# Designing a minibinder against a family 9 glycosyltransferase from Enterobacterales

Target sequence: MTCGVTPDERIIALQISARKPGQQWSAGNFITLARLIAERYRCRMFLFWSPGESSNPMHPGDDIKAEYITGLAAGYGLEAVPTRTLEELKAALSLCSAVVSSDGGAVHVAAALGLQVVALYGNSDPAHWHPWHVPHQTLRGSREHVNDISPEDVIRAIDPLINSSGEPGTGAWISASPASA

Starting binder: MLTLEEAKEELKDYRILEEREVEDFNAILYLFLAEDKDGNEVIFIFSDAEGEQITVSARRRRR

Structure prediction before any mutation:
């Protein structure tokens, strides 16, 4: 739907993969989030995940989860973007302006690329693992499990990032992180 | 693409503010928050993954 809204080339990334089960936000939460983003911001979204089988203990693959999310959320403007390597992830993230990312390396790659970041934490301490020096919000599940974070919590975190002018290099990139206050 | 050793050589021209290690992407990522001679902050990410060597940086004005 394009009535009253021209795509402004803003793309929000949803990075769903994380190494540990307690860091893995549910597919239902990501589907709901995609709907809320589409309703509120009318922007494109890219879904990123670690390809492969879920049995890999170092970097579990999420092909099935990604297929499930994409199958239910494609109508919201969510596009599947497979990334098999760190370089592919870097290149794909460079097309985005913001990311909602599971805990892991993608948070830090996004920060290094200058993206605005909403990071989802379970047991990890955001005071030690927050993204460096980009506008960001860190959310931590109430019982240190990532699934206690609601999609509505994420929308509230995205709002100050999306509604800023996004002027780089002037200090506008430093925001108060709720977890670090 | 720089090799890991070449990328680490570039770090000698920076003041290292913070370091981290993250286990991800079937590898260890070495993360450095650094400052160049003009006071700009840069983030370096190095991977020890088989056959992958990556330097990723960001720049923002120092405050």
């Amino acid at each position: 739907m394009t009535c009253g809204v021209t795509p402004d080339e803003r793309i929000i990334a949803l990075q769903i993969s994380a190494r540990k089960p307690g860091q893995q936000w549910s597919a239902g939460n990501f589907i709901t989030l995609a709907r809320l983003i589409a309703e509120r911001y009318r922007c494109r979204m890219f879904l990123f995940w670690s390809p492969g089988e879920s049995s890999n203990p170092m970097h579990p693959g999420d092909d099935i989860k990604a297929e499930y999310i994409t199958g239910l959320a494609a109508g919201y403007g969510l596009e599947a973007v497979p990334t098999r390597t760190l370089e592919e992830l870097k290149a794909a993230l460079s097309l985005c302006s913001a990311v909602v990312s599971s805990d892991g390396g993608a948070v830090h790659v996004a920060a290094a690329l200058g993206l605005q970041v909403v990071a989802l934490y379970g047991n990890s301490d955001p005071a030690h693992w927050h993204p460096w020096h980009v506008p960001h919000q860190t959310l931590r599940g109430s019982r240190e499990h990532v699934n206690d974070i609601s999609p509505e919590d994420v929308i509230r975190a995205i709002d100050p990032l999306i509604n800023s002018s996004g002027e780089p290099g002037t200090g506008a990139w430093i925001s108060a992180s709720p977890a670090s206050a | 693409m720089l090799t890991l050793e070449e990328a680490k050589e570039e770090l000698k021209d920076y003041r290292i503010l913070e370091e981290r290690e993250v286990e991800d992407f079937n590898a260890i990522l070495y993360l450095f928050l650094a400052e160049d001679k003009d006071g700009n902050e840069v983030i370096f990410i190095f991977s020890d993954a088989e056959g992958e060597q990556i330097t990723v940086s960001a720049r923002r004005r120092r405050r």

All structures and binding outcomes here are computed predictions, and none has been measured experimentally.

## The binder's first hairpin and its neighbors

Design 1 is E23D+N26Y+V42S, and its predicted affinity exceeds that of the starting binder. N26 only grazed the target, whereas Y26 lies along target T83–L86, reaches P51 and L89, and hydrogen-bonds to T83 and its backbone. D23 keeps the salt bridge to target R19, and S42 just brushes target H133. The binder also repositions, with its F25 trading target L86 and L89 for S50 and P51. Tyrosine's broad ring and polar tip are the likeliest source of the gain. All three mutations enter the baseline.

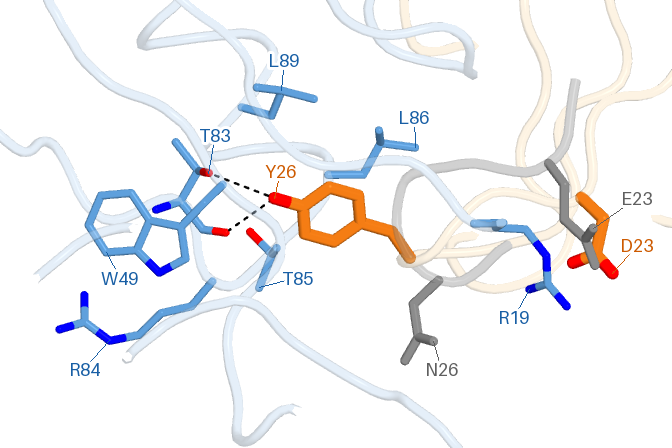
N26Y and E23D near target R19, T83, R84, T85, L86 and L89, with the old binder overlaid on the new pose, old side chains gray, new ones orange and target residues blue. In every panel, a dashed line is a polar contact in that particular model; the text goes by what most predictions agree on, which may be fewer bonds.

Design 2 tests R20H+F25I+L29Y, which is predicted to hurt binding badly. R20 lay against target W129 and W132 and hydrogen-bonded to the backbone of H128 and H130, but the shorter histidine keeps only W129. I25 moves from target S50, P51 and H59 to S17–R19, while Y29 settles against target L86 and G105. These contacts probably cannot replace arginine's reach and hydrogen-bond donors.

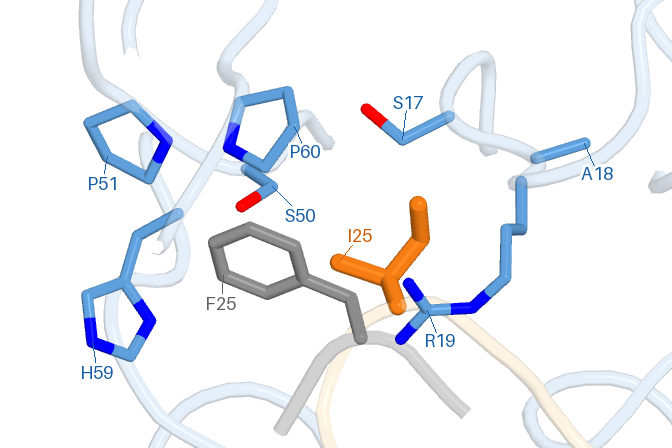
F25I among target S17, A18, R19, S50, P51 and H59.

Design 3, the R20K+E21R+Y26L variant, is expected to bind far less strongly than the baseline. K20 retains both target tryptophans and the H128 backbone bond but misses H130, suggesting that positive charge alone is insufficient. L26 stays near target R84 and T85 but has no hydroxyl to offer T83. Binder position 21 remains peripheral, so either of the other mutations could explain the drop.

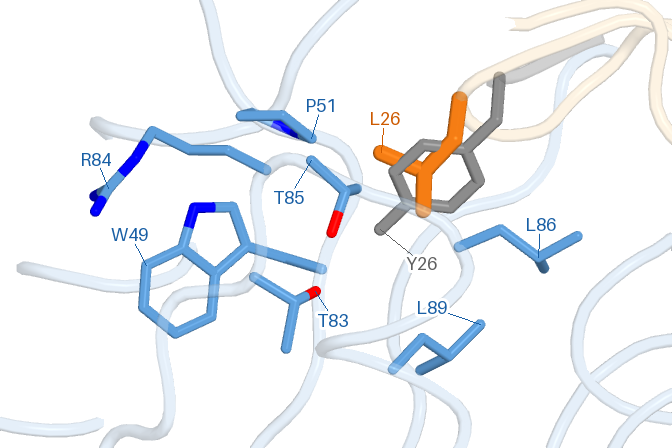
Y26L beside target P51, T83, R84, T85, L86 and L89.

Design 4 introduces D24H+L31S+V56M, and predicted binding worsens sharply. H24 touches target G105 and A106 but loses aspartate's hydrogen bond to the G105 backbone. S31 keeps target W132 and lets go of H108, putting a small polar group where a nonpolar one met both rings. M56 gains contact with target A112 and L113, which apparently does not compensate.

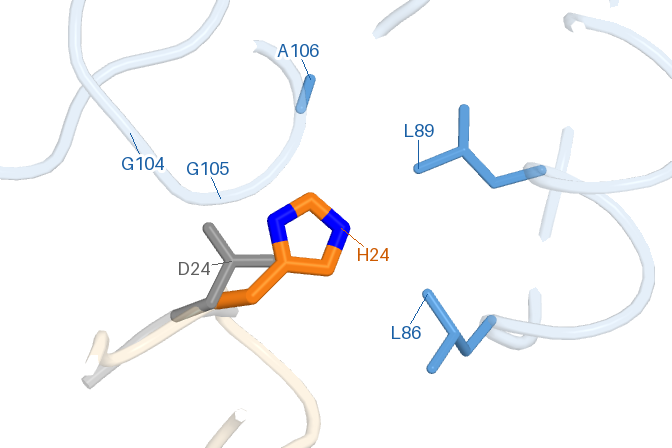
D24H near target G104, G105 and A106.

In design 5, adding D23W+Y26H+F32M should make binding much weaker. W23 rests against target R19, but a neutral ring cannot form the salt bridge that aspartate did. H26 covers much of tyrosine's patch without the hydrogen bonds to target T83. Binder position 32 only skims target W132 before and after, so the lost polar interactions are the likelier cause.

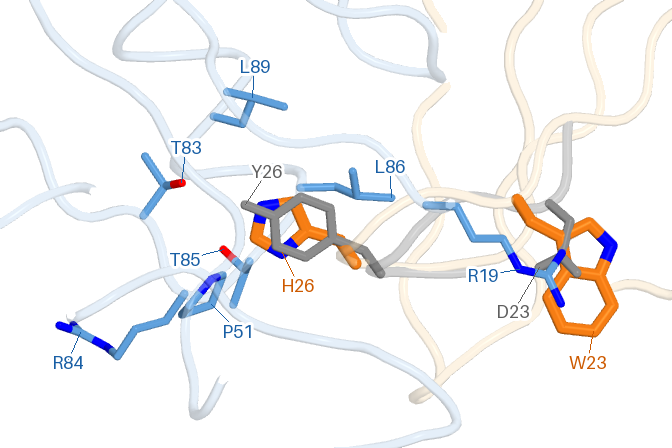
Y26H and D23W near target R19, P51 and T83–L86.

## The sheet face and its loops

Design 6 is V22I+V56S+R59K, whose computed affinity surpasses that of the baseline. V22 touched target W129, and the slightly larger isoleucine also reaches G105 and H108. S56 sits closer against target A112 than valine did, while K59 preserves arginine's contact and backbone hydrogen bond with target H133. Binder F25 now meets target S17–R19. Better filling at position 22 is a plausible explanation, though it is not tested alone. All three mutations are carried forward.

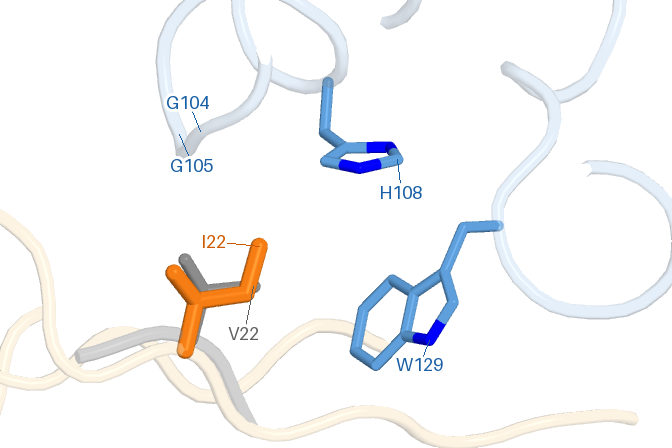
V22I beside target G104, G105, H108 and W129.

Design 7 evaluates I22M+Y26G+Q53G, which is predicted to hurt binding. M22 keeps isoleucine's partners and adds target G104. G26, however, gives up the whole target T83–L86 patch, and G53 loses target L86 and a backbone hydrogen bond to K90. The binder moves, its F25 returns to target L86 and L89, and its D23 parts from target R19. Replacing two interface side chains with flexible glycines probably accounts for the decline.

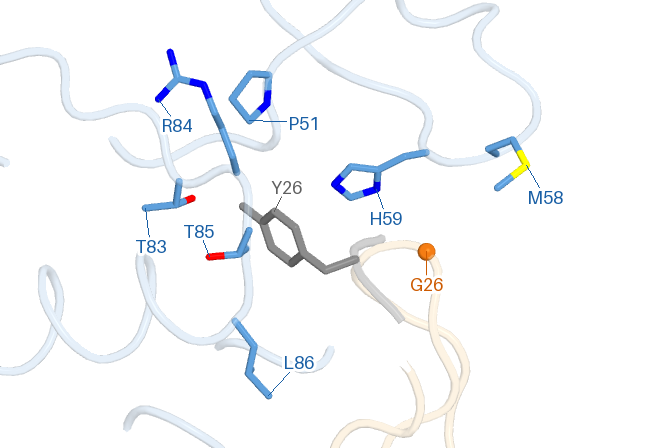
Y26G near target M58, H59 and T83–L86.

Design 8, carrying E18Y+S56R+K59R, is modelled as binding much less strongly than the baseline. Y18 touches target W132 as glutamate did, and R56 still meets target A112. R59 has no stable partner, although arginine here reached target H133 in design 1, so its surroundings seem to matter. Elsewhere, binder I22 loses target H108 and W129, and binder R20 loses its H130 bond. The bulkier substitutions may unsettle the sheet's fit.

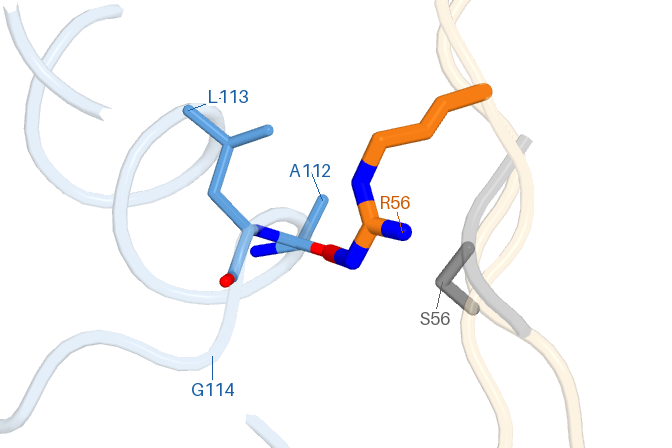
S56R near target A112, L113 and G114, with the old binder overlaid on the new pose.

With R20Y+L33I in design 9, predicted binding deteriorates greatly. The complex cannot be placed reliably, so there are no new contacts to interpret. In the baseline, R20 hydrogen-bonds to target H108 and the H128 and H130 backbone, while L33 lies against target W132 and H133. Tyrosine is unlikely to reproduce arginine's network, though isoleucine's different branching may also contribute.

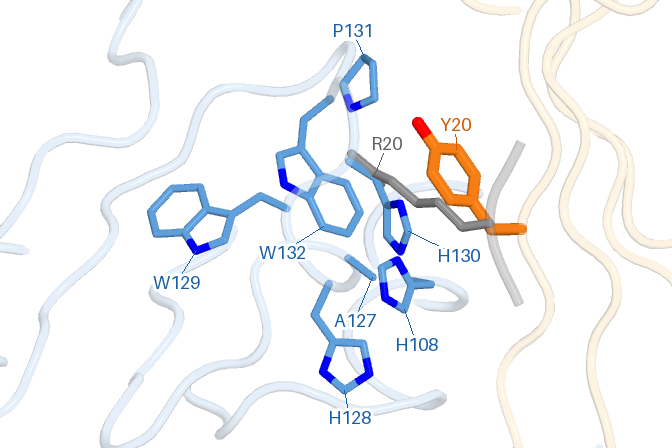
R20Y near target H108, H128, W129, H130 and W132.

Design 10 adds D24Y+Y26I+Q53V, which should weaken binding considerably. Y24 covers target L89, G105 and A106 but forfeits the G105 backbone bond. I26 only grazes target H59 and R84, leaving T83 without its partner, and binder F25 leaves target S17–R19. V53 keeps glutamine's contacts with target L86 and K90. The loop appears to need specific hydrogen bonds more than extra hydrophobic surface.

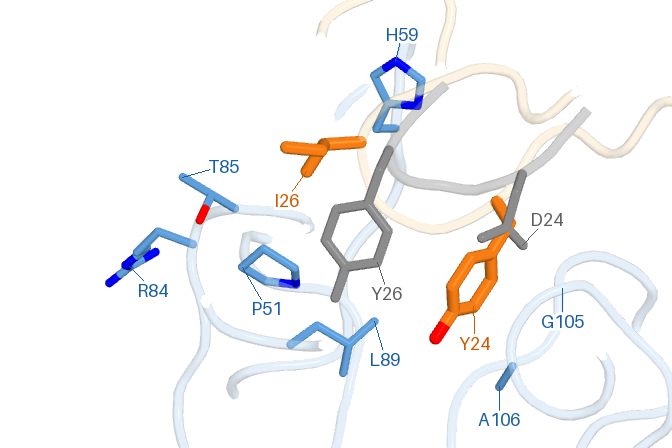
Y26I and D24Y near target H59, R84, L89, G105 and A106.

Design 11 is E18Q+L31M+F32I, and its predicted affinity trails the baseline's by a wide margin. Q18 adds a hydrogen bond to target W132, M31 keeps target H108 and W132, and I32 stays marginal. The only evident loss is between binder I22 and target H108. The contacts do not explain so large a drop.

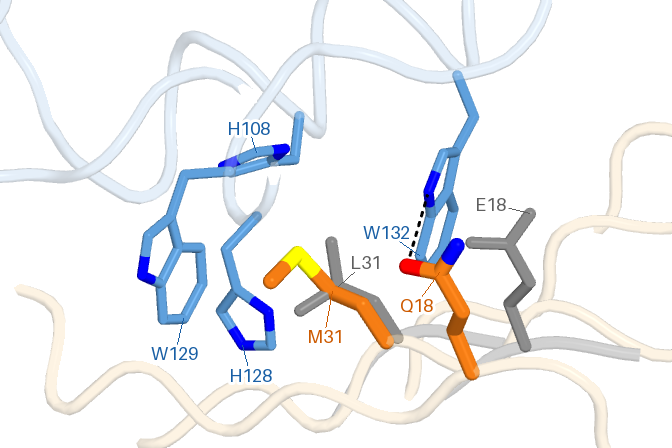
L31M and E18Q beside target H108, W129 and W132.

Design 12 examines L33V+E41Q+Q53L, which is computed to impair binding severely. V33 trades target H133 for W129, and Q41 loses glutamate's hydrogen bond to H133. L53 keeps its contacts with target L86 and K90. The binder slides, and its R20 exchanges the target H128 and H130 backbone bonds for a salt bridge to D103. Releasing H133 may be what disturbs the alignment.

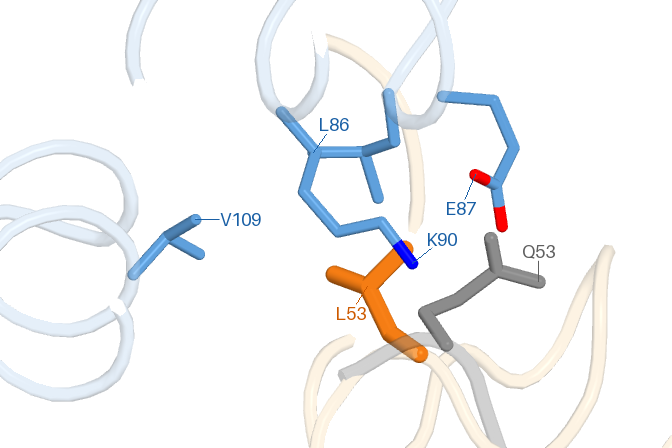
Q53L beside target L86, E87, K90 and V109.

## The central strands and outer edge

Design 13, the D23H+S47R+S56G variant, is predicted to bind far less strongly than the baseline. H23 makes only glancing contact with target R19, losing the salt bridge and a backbone hydrogen bond. R47 forms a new salt bridge with target E87. G56 loosens from target A112, although binder S57 gains a backbone bond there. As in design 5, removing the acid opposite R19 is a likely cost, and the new charge pair does not rescue the design.

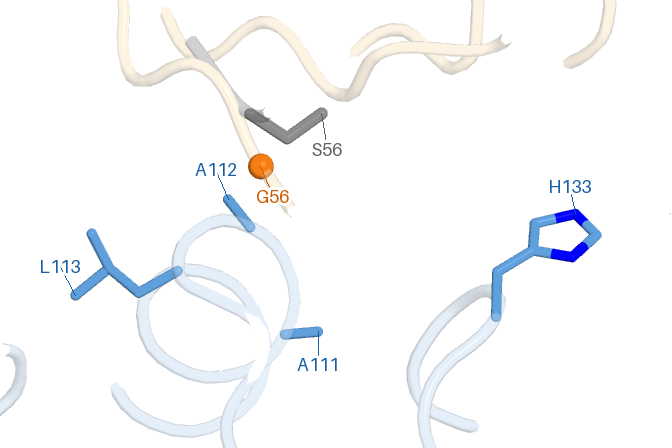
S56G near target A111, A112, L113 and H133.

Design 14 makes Y26L+E41T, and predicted binding worsens. T41 preserves the hydrogen bond to target H133. L26 touches target P51, H59 and R84 but abandons T83, T85, L86 and L89. Because position 41 keeps its interaction, this points to the value of tyrosine at 26, without isolating it.

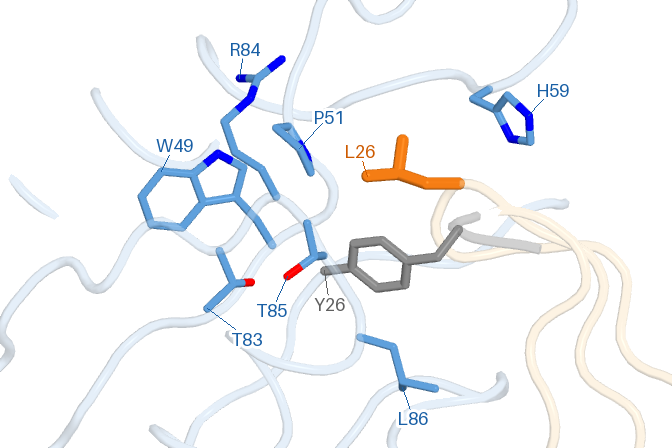
Y26L near target P51, H59 and T83–L86.

In design 15, adding A27S+L31V should make binding tighter. Binder position 27 has no lasting target contact either way, and V31 keeps leucine's partners, target H108 and W132. The gains lie elsewhere: binder R20 lies against target H108, and binder N40 and E41 reach target A176 and W173. Valine suits a β-strand and may let the sheet settle closer while still meeting both rings, unlike serine in design 4. The contacts cannot divide the credit, and both mutations join the baseline.

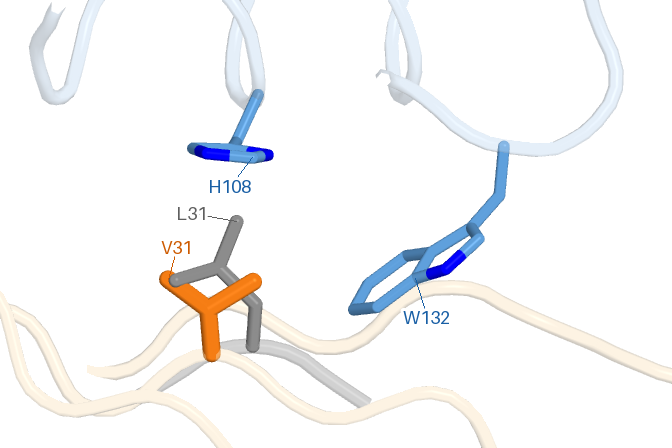
L31V beside target H108 and W132.

Design 16 is E18L+F25Q+R61K, whose expected affinity falls far below the baseline's. L18 still touches target W132. Q25 keeps target S17, A18 and S50 but loses R19, and K61 gives up arginine's contact with target W173. Binder R20 again turns to target D103, leaving W132 and the H128 and H130 backbone. As in design 12, that rearrangement may matter more than any local change.

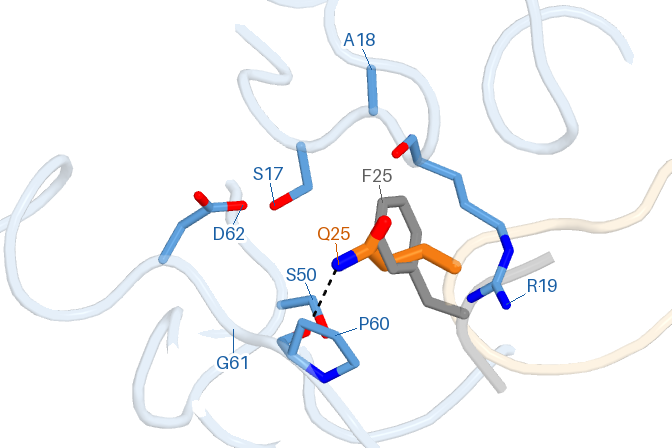
F25Q among target S17, A18, R19 and S50.

Design 17 tests L33H+I54T+R62F, which is predicted to damage binding heavily. H33 keeps target W132 but loses H133. I54 nestled among target L86, K90 and V109, whereas the smaller, polar threonine only brushes K90 and A112. F62 loses the hydrogen bonds to the backbone of target G171 and A172. The binder changes position and loses contacts with target W173 and A176, so the cost is probably spread over several sites.

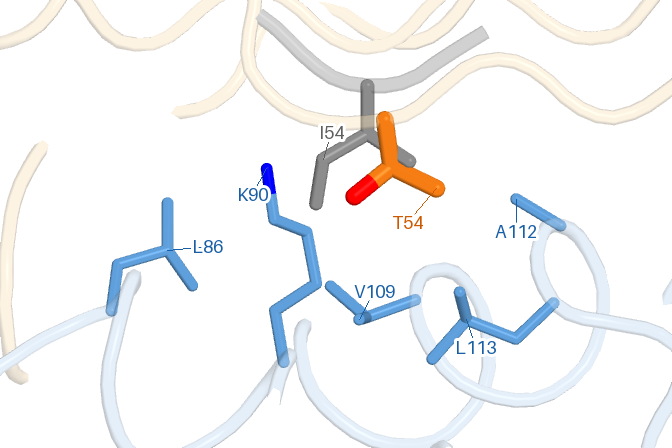
I54T near target L86, K90, V109 and A112.

## What the target asks of a binder

The best design overall is design 15, which combines V22I+E23D+N26Y+A27S+L31V+V42S+V56S+R59K. It is predicted to bind far better than the starting binder, with a confidently modelled interface.

Final binder: MLTLEEAKEELKDYRILEEREIDDFYSILYVFLAEDKDGNESIFIFSDAEGEQITSSAKRRRR

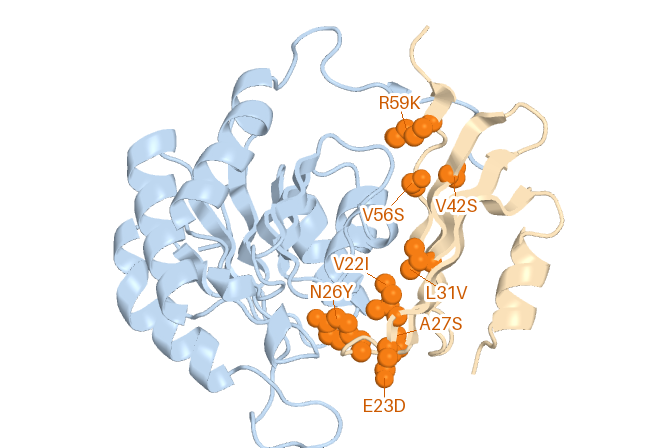
The whole final complex, with the target pale blue, the binder pale orange and side chains that differ from the start as orange spheres.

Every design changes several residues, so preferences at single positions are inferences. The predictions favor arginine at binder position 20, lying against target W129 and W132 and hydrogen-bonding to H108 and the H128 and H130 backbone. Around it they favor aliphatic side chains: I22, V31 and L33 against the target's histidine and tryptophan rings, with I43, I45 and I54 covering the neighboring helices.

In the binder's first hairpin, they favor an acid at 23 for target R19, aspartate at 24 for the target G105 backbone, phenylalanine at 25, and tyrosine at 26 to cover target T83–L86 and hydrogen-bond to T83. Toward the other edge, they favor a hydrogen-bonding side chain at binder position 41 for target H133, a small serine at 56 beside target A112, and retention of binder residues 58–62 along target G171–A176.

The predictions argue against replacing binder R20 or Y26, removing the charge at 23, putting rings at 24, or making 31, 33 and 54 polar. Extra contact surface or a new salt bridge generally fails to make up for losing these established interactions.